The target is a VOC family protein from Syntrophomonadaceae.

Target sequence: MRIHHVGICVPDVEKALDFYTRVLGFRQEETINIGGVNYYFVGDGNISIEIEPSHAPGSNSHDNGIGHIALAVDDLEVLAERLRQEKITFLVPPSQFRPDRKIAFIEDPQGIRLQLIQFLE

Starting binder: DKELVEVINFINELIKLWANADPGLTVEEKAKRVRKKAKKKAKKIKNKRLRKFLLSLVKTIKKAVREQPDPDEAVRKILPAHRQALISAL

Here is the predicted structure of the unmutated complex.
């Protein structure tokens, strides 16, 4: 298991992109445009930060800050069974909508949003 | 990938439907409206995996309304988490 990326929610994604790339030296990686709104990934070759707008229509975060932590896991179904035994609530149960990965979302016992990703061959 | 973006936008519409619902509606009534729209949308999605993902969302909302102590809060978290799962896959 490893940290794959951290998602942050910010009011101005262009201002955040400038800060993380120009000031902090992160490289811009992927850019995703959805409905005219940009989502940026920036990284140091080791870990990535997903920059998402806090005010986009239907945003799941209304406060600036960390929106989620994404964990790459070896076997999502095994982990999910353990999490169910610990009575952890799944926001997104283990799902596969692409052939190359399985994804789930949970909240930890204190409400921290975690994405779980199993990459598949 | 056109359908992936289409489903993301559709989930945004479900989030708005929940947030703007008539204050007189119960959580069960709001959930029934959202589940009905999601089932109807799933029938139009050609990608089998995305169709299954939308049907899983329907089941997750139904279970949350039945089992969670605060069903309204649960659905308000479930919908954006499904959108986020799709965004992370683009």
């Amino acid at each position: 298991m490893r940290i794959h990326h951290v998602g942050i929610c910010v009011p101005d994604v262009e201002k955040a992109l400038d800060f993380y790339t120009r000031v902090l030296g992160f490289r811009q990686e992927e850019t995703i445009n959805i409905g005219g709104v940009n989502y940026y990934f920036v990284g140091d070759g080791n870990i990535s930060i997903e920059i998402e707008p806090s005010h986009a229509p239907g945003s799941n975060s209304h406060d600036n800050g960390i929106g989620h932590i994404a964990l790459a896991v070896d076997d999502l179904e095994v982990l999910a069974e353990r999490l169910r035994q610990e009575k952890i609530t799944f926001l997104v149960p283990p799902s596969q909508f692409r052939p190359d990965r399985k994804i789930a979302f949970i909240e930890d016992p204190q409400g921290i949003r975690l994405q779980l990703i199993q990459f598949l061959e | 990938d056109k359908e992936l973006v289409e489903v993301i936008n559709f989930i945004n519409e479900l989030i708005k439907l929940w947030a703007n619902a008539d204050p007189g509606l119960t959580v069960e009534e709001k959930a029934k409206r959202v589940r009905k729209k999601a089932k109807k949308k799933a029938k139009k999605i050609k990608n089998k995996r995305l169709r299954k993902f939308l049907l899983s969302l329907v089941k997750t909302i139904k279970k949350a309304v039945r089992e969670q102590p605060d069903p309204d809060e649960a659905v308000r978290k479930i919908l954006p988490a499904h959108r986020q799962a799709l965004i992370s896959a683009l």

All structures and binding effects here are computed predictions rather than measurements.

## Step 1

R49H/L50T/I78V edits the binder's Arg49, which lies against the target's Gln96, Phe97 and Arg98, along with Leu50 (on target Phe97) and Ile78 (on target Leu91). The binder is predicted to hold the target less firmly. His49 keeps only Phe97, Thr50 hardly reaches it, and Val78 still meets Leu91. Thinner cover of the Phe97 ring may be the cost.

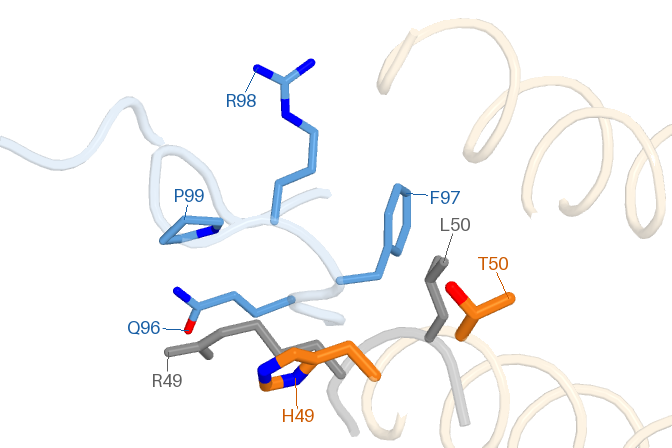
R49H/L50T beside target Gln96, Phe97 and Arg98, with old side chains gray, new ones orange and target residues blue. In every panel, a dashed line is a polar contact in that particular model; only those that persist from model to model count as bonds in the text.

## Step 2

Consider F53L/I78V. Phe53, in helix 3, spans the target's Val92, Ser95 and Phe97, while Ile78 meets Leu91. Predicted affinity falls below the running best, still the starting design. Leu53 reaches only Phe97, which loses binder Leu4 and Leu50 as partners. Leucine is probably too small to span this loop.

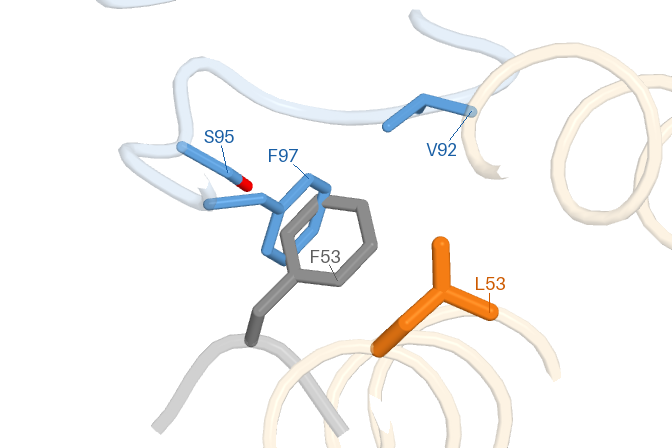
F53L with target Val92, Ser95 and Phe97.

## Step 3

H82V/I87F/S88Q/A89D reworks helix 4. His82 touches the target's Val92, Ile87 its Ile34 and Tyr39, and Ala89 its Phe97 and Arg98, while Ser88 hydrogen-bonds to Gln115. The set falls far short of the running best in prediction. No reliable binding geometry emerges, so contacts cannot identify a culprit.

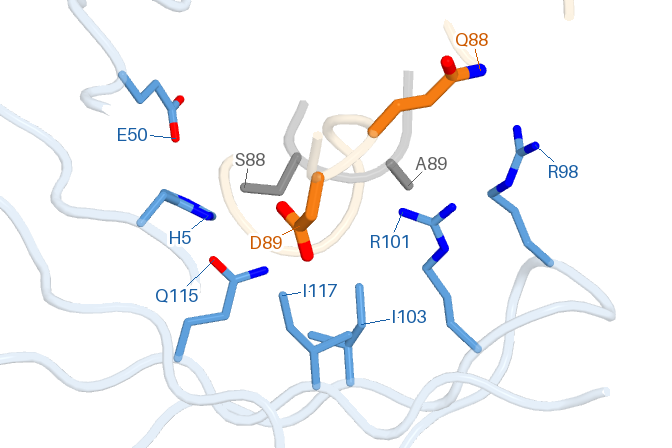
A89D/S88Q laid onto the earlier design's pose, near target His5, Glu50, Arg98 and Gln115.

## Step 4

R49N/H82G/R83N replaces Arg49 on the target's Phe97 loop, His82 on Val92, and Arg83, which hydrogen-bonds to the backbone of Pro57 and Gly58. The modelled hold is much weaker. Asn49 and Gly82 only graze the target, and Asn83 has no lasting partner. Shorter side chains likely cost reach, and glycine may also loosen the helix.

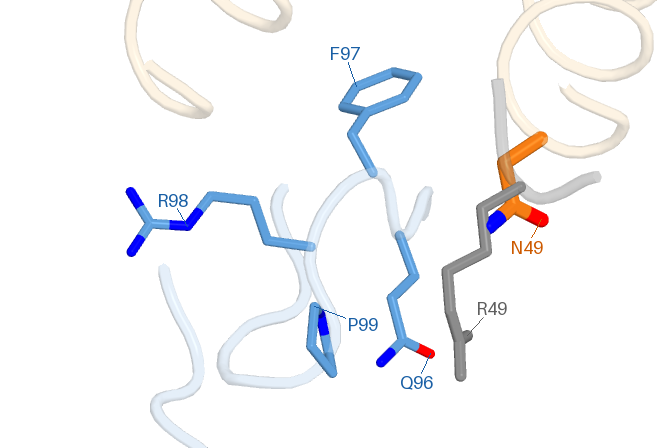
R49N with target Gln96, Phe97 and Arg98.

## Step 5

Take L50I/A81R. Leu50 rests on the target's Phe97, and Ala81 sits against Leu91 and Phe105. Expected affinity drops sharply, and the binder finds no dependable placement. Arginine plausibly overfills a snug hydrophobic site, though L50I may contribute.

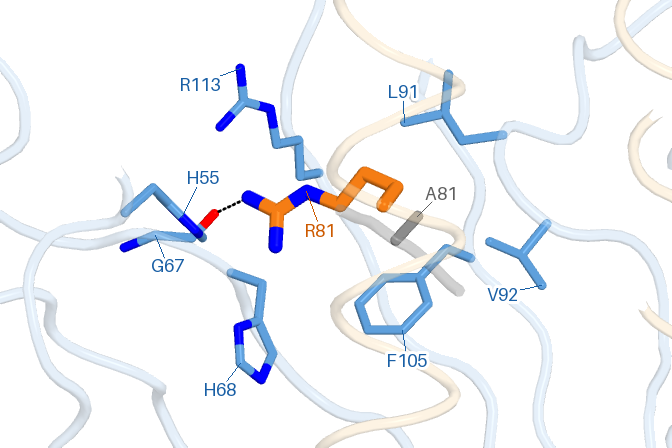
A81R near target Leu91, Phe105 and Arg113.

## Step 6

R49G/H82Y/L90A changes Arg49 on the target's Phe97 loop, His82 on Val92, and Leu90 on Ile32 and Ile34. The set is predicted to outperform the running best and replaces it.

Tyr82 covers both Val92 and Pro93, Gly49 barely reaches the loop, and Ala90 keeps Ile32. Binder Phe53 gains target Ile103, and Arg83 trades its Pro57 bond for one to Tyr39. The larger ring at 82 is a plausible benefit, though it is not isolated. Arg49 appears dispensable, so its loss need not explain steps 1 and 4.

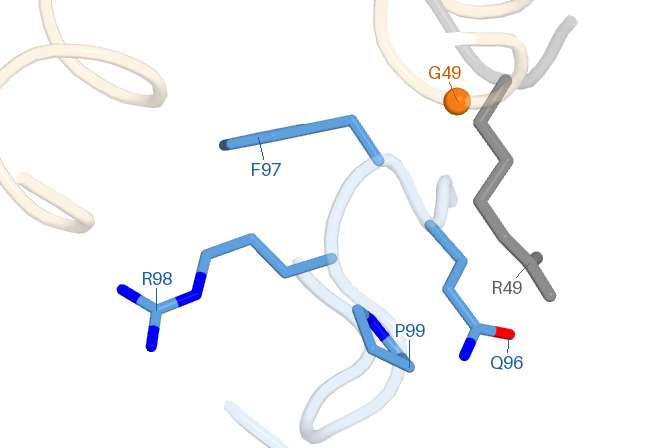
R49G with target Gln96, Phe97 and Arg98.

## Step 7

In I78V/A89L, Ile78 starts on the target's Leu91, and Ala89 touches Phe97 and bonds to Arg98 through backbone. The predicted grip weakens. Leu89 leaves Phe97 for Ile32 and Arg98, with its backbone bond moving to Arg101, so its bulk may displace the helix end. I78V keeps Leu91, but has now appeared in three setbacks and could share the blame.

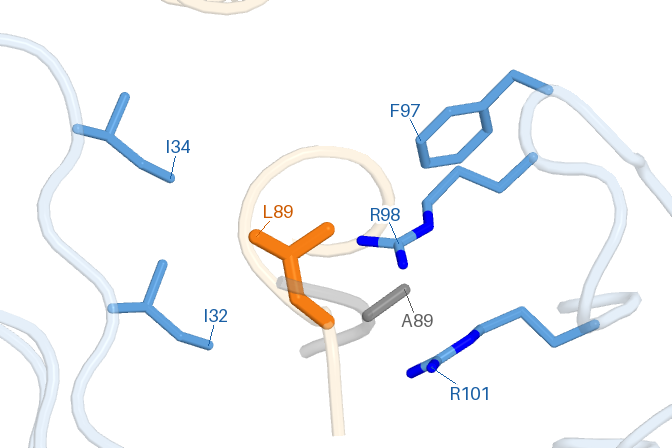
A89L with target Ile32, Phe97, Arg98 and Arg101.

## Step 8

Consider L4M/V5S/I8M/K77L. Leu4 grazes the target's Phe97, Val5 meets Ile32, Ile8 meets Ile34, and Lys77 touches Leu91 and forms a salt bridge with Glu107. Computed affinity is essentially unchanged, so the running best stays. Both methionines lie on Ile34, Ser5 makes little contact, and Leu77 touches Glu107 without the charge pair. That bridge seems optional, unless other changes compensate.

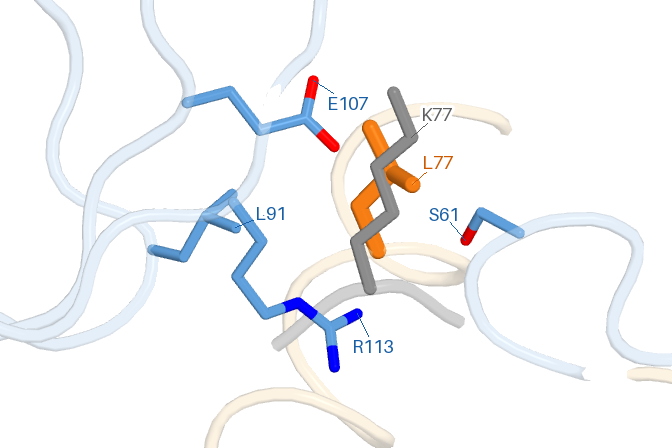
K77L with target Leu91, Glu107 and Arg113.

## Step 9

I87E/A90K puts charges where Ile87 contacts the target's Ile34 and Tyr39, and Ala90 its Ile32. The pair underperforms the running best in the model. Lys90 keeps Ile32. Glu87 hydrogen-bonds to Tyr39 but loses Ile34 and approaches the acidic Glu52. Lost hydrophobic contact and repulsion probably outweigh the new bond.

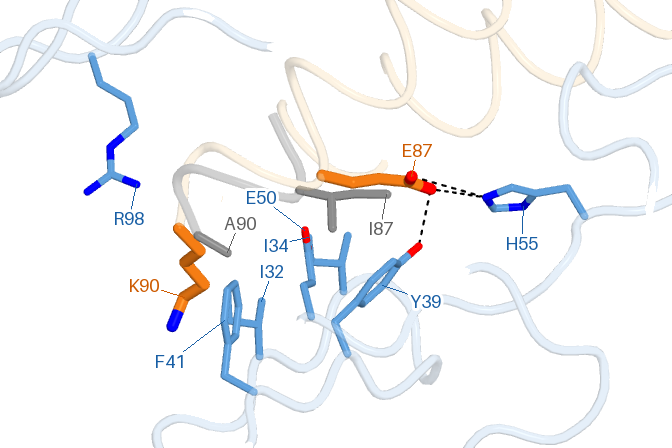
I87E/A90K with target Ile32, Ile34 and Tyr39.

## Step 10

G49S/L50V/F53E/Y82L alters Gly49 and Leu50 by the target's Phe97, Phe53 on Val92, Ser95, Phe97 and Ile103, and Tyr82 on Val92 and Pro93. The binder is expected to hold far less firmly. Glu53 hydrogen-bonds to Ser95 and the Gln96 backbone but gives up Val92 and Ile103. Leu82 swaps Pro93 for Phe97, and Ser49 and Val50 only brush the loop. Polar bonds seem a poor substitute for aromatic cover here.

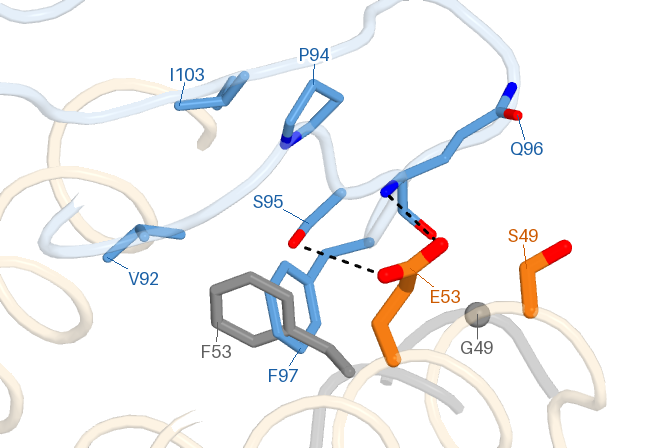
F53E/G49S with target Val92, Ser95, Gln96 and Phe97.

## Step 11

Take A81F/A85M. Both alanines face the target's Phe105, and Ala81 also meets Leu91. Predicted affinity is greatly lowered, and no trustworthy complex forms. Together with step 5, this suggests that helix 4 lies too close to the target's strand for large side chains, even hydrophobic ones.

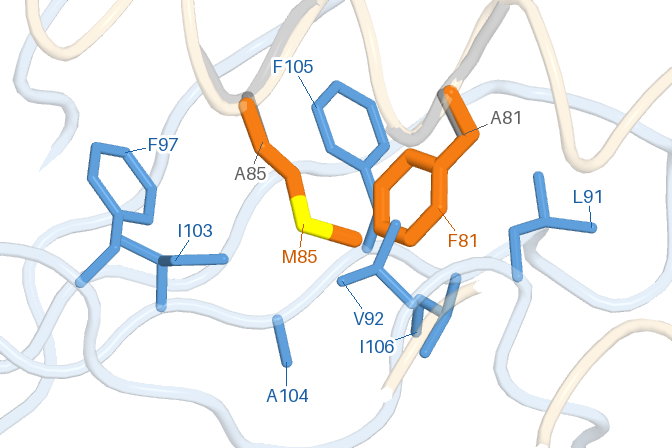
A81F/A85M laid onto the earlier design's pose, near target Leu91, Ile103 and Phe105.

## Step 12

In L4A/A19E/Y82F, Leu4 starts at the edge of the target's Phe97, Ala19 has no stable contact, and Tyr82 covers Val92 and Pro93. The set roughly matches the running best in prediction and is not kept. Ala4 loses contact, Glu19 grazes Gly58, and Phe82 retains both partners. The ring therefore seems to matter more than the hydroxyl.

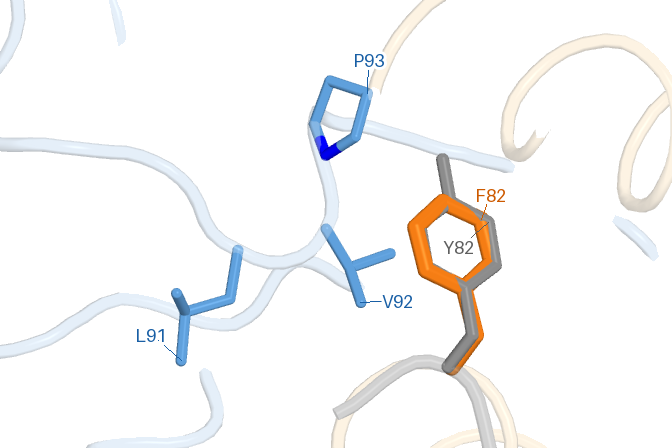
Y82F with target Leu91, Val92 and Pro93.

## Step 13

K59R/R83K exchanges basic residues. Lys59 has no regular partner, and Arg83 hydrogen-bonds to the target's Tyr39. The modelled hold is about as firm, leaving the running best in place. Arg59 remains unengaged, while Lys83 bonds to the Pro57 backbone. Either long donor apparently serves at 83.

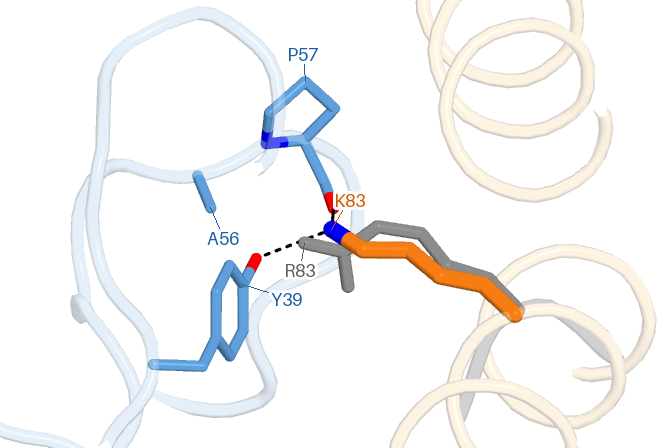
R83K with target Tyr39, Ala56 and Pro57.

## Step 14

Consider P80A/A89S. Pro80 rests on the target's Gly58, while Ala89 touches Phe97 and has a backbone bond to Arg98. Predicted affinity rises, making this the running best. Both new residues keep those contacts, and binder Arg83 now touches Pro57 and bonds to its backbone. Binder Ser88 loses its bond to Gln115. Removing proline may relax helix 4, but the contacts do not clearly explain the gain.

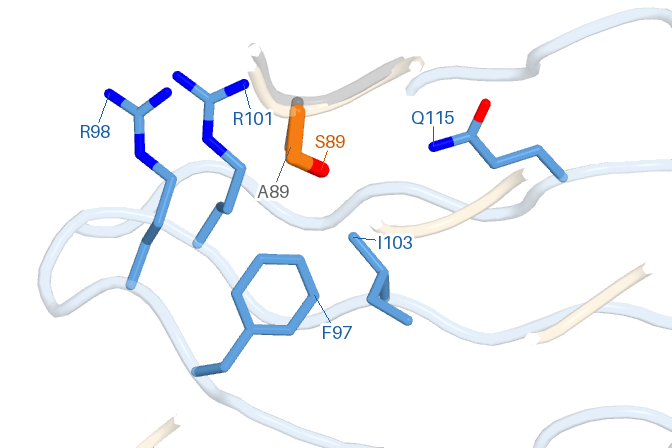
A89S with target Phe97, Arg98 and Arg101.

## Step 15

Q84L/S88R/S89A changes Gln84, which hydrogen-bonds to the target's Glu50 and Glu52 and touches His68 and Phe105. It also changes Ser88, now bonded to Glu50 and His68, and Ser89 beside Phe97. The set ranks far below the running best in the model. Leu84 keeps His68 and Phe105, Arg88 lies against His5 and Phe41, and Ala89 returns to familiar contacts. Neither 84 nor 88 hydrogen-bonds any longer, which likely leaves this polar patch unsatisfied.

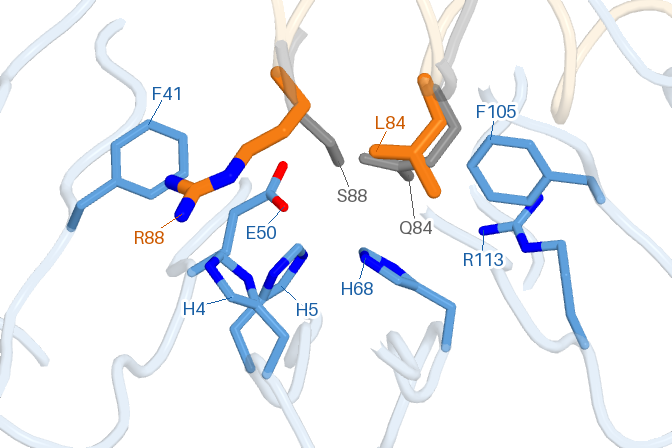
S88R/Q84L with target His5, Phe41, Glu50 and His68.

## Step 16

L4F/I8T/I15A/I87L edits Leu4 near the target's Phe97, Ile8 on Ile34, Ile15 on Pro57 and Gly58, and Ile87 on Ile34 and Tyr39. The predicted hold weakens greatly. Phe4 engages Phe97 and Arg98, and Thr8 and Leu87 keep their partners, but Ala15 only skims Gly58. Less hydrophobic bulk at 8 and 15 may be responsible, although the edits cannot be separated.

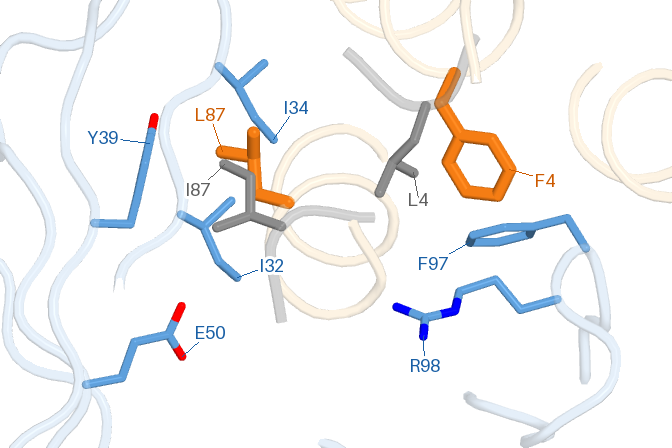
I87L/L4F with target Ile34, Tyr39, Phe97 and Arg98.

## Step 17

Take V5I/N12A/V58A/S88D. Val5 meets the target's Ile32, Asn12 meets Pro57, binder Val58 has no steady partner, and Ser88 bonds to Glu50 and His68. Computed affinity is raised, and this becomes the running best.

Asp88 hydrogen-bonds to His5, His68 and Gln115 despite the like charge of nearby Glu50. Ile5 grazes Asn33 and Ile34, Ala12 keeps Pro57, and Ala58 stays off the target. A short acceptor suiting the histidines is the likeliest explanation, though S88D is never tried alone.

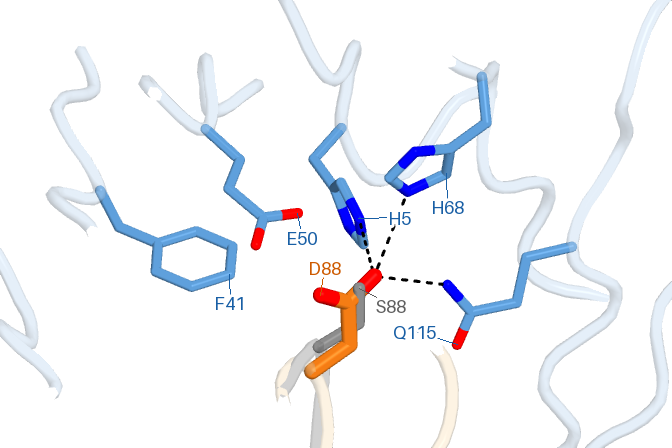
S88D with target His5, Glu50, His68 and Gln115.

## What the predictions favor

The overall best carries R49G/H82Y/L90A, P80A/A89S and V5I/N12A/V58A/S88D. It is predicted to bind far better than the start, with a confidently modelled interface.

Final binder: DKELIEVINFIAELIKLWANADPGLTVEEKAKRVRKKAKKKAKKIKNKGLRKFLLSLAKTIKKAVREQPDPDEAVRKILAAYRQALIDSA

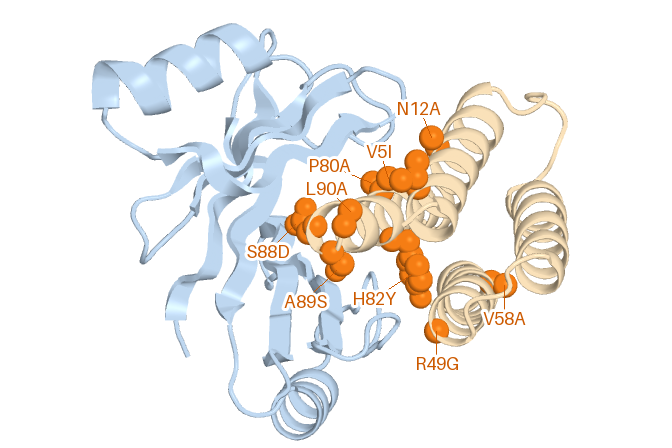
The final complex, with the target pale blue, the binder pale orange and side chains that differ from the start as orange spheres.

Helix 4 carries most of the interface. The predictions favor alanine at binder positions 81 and 85 against the target's Phe105, and a small residue at 89 beside Phe97. They favor hydrogen bonding from Gln84 and Asp88 into the target's patch of His5, Glu50, His68 and Gln115, with arginine or lysine at 83 reaching toward Pro57.

Around that center, the favored contacts are hydrophobic. Binder Phe53, Leu50, Leu86 and an aromatic ring at 82 cover the target's loop from Val92 to Phe97, and Ile78 meets Leu91. Binder Ile8 and Ile87 cover target Ile34, while Ile15 rests on Pro57 and Gly58.

Since every step combines edits, the cautions are inferences. The predictions argue against bulk at 81, 85 or 89, acids at 53 or 87, smaller side chains at 50 or 53, and giving up the hydrogen bonds at 84 and 88.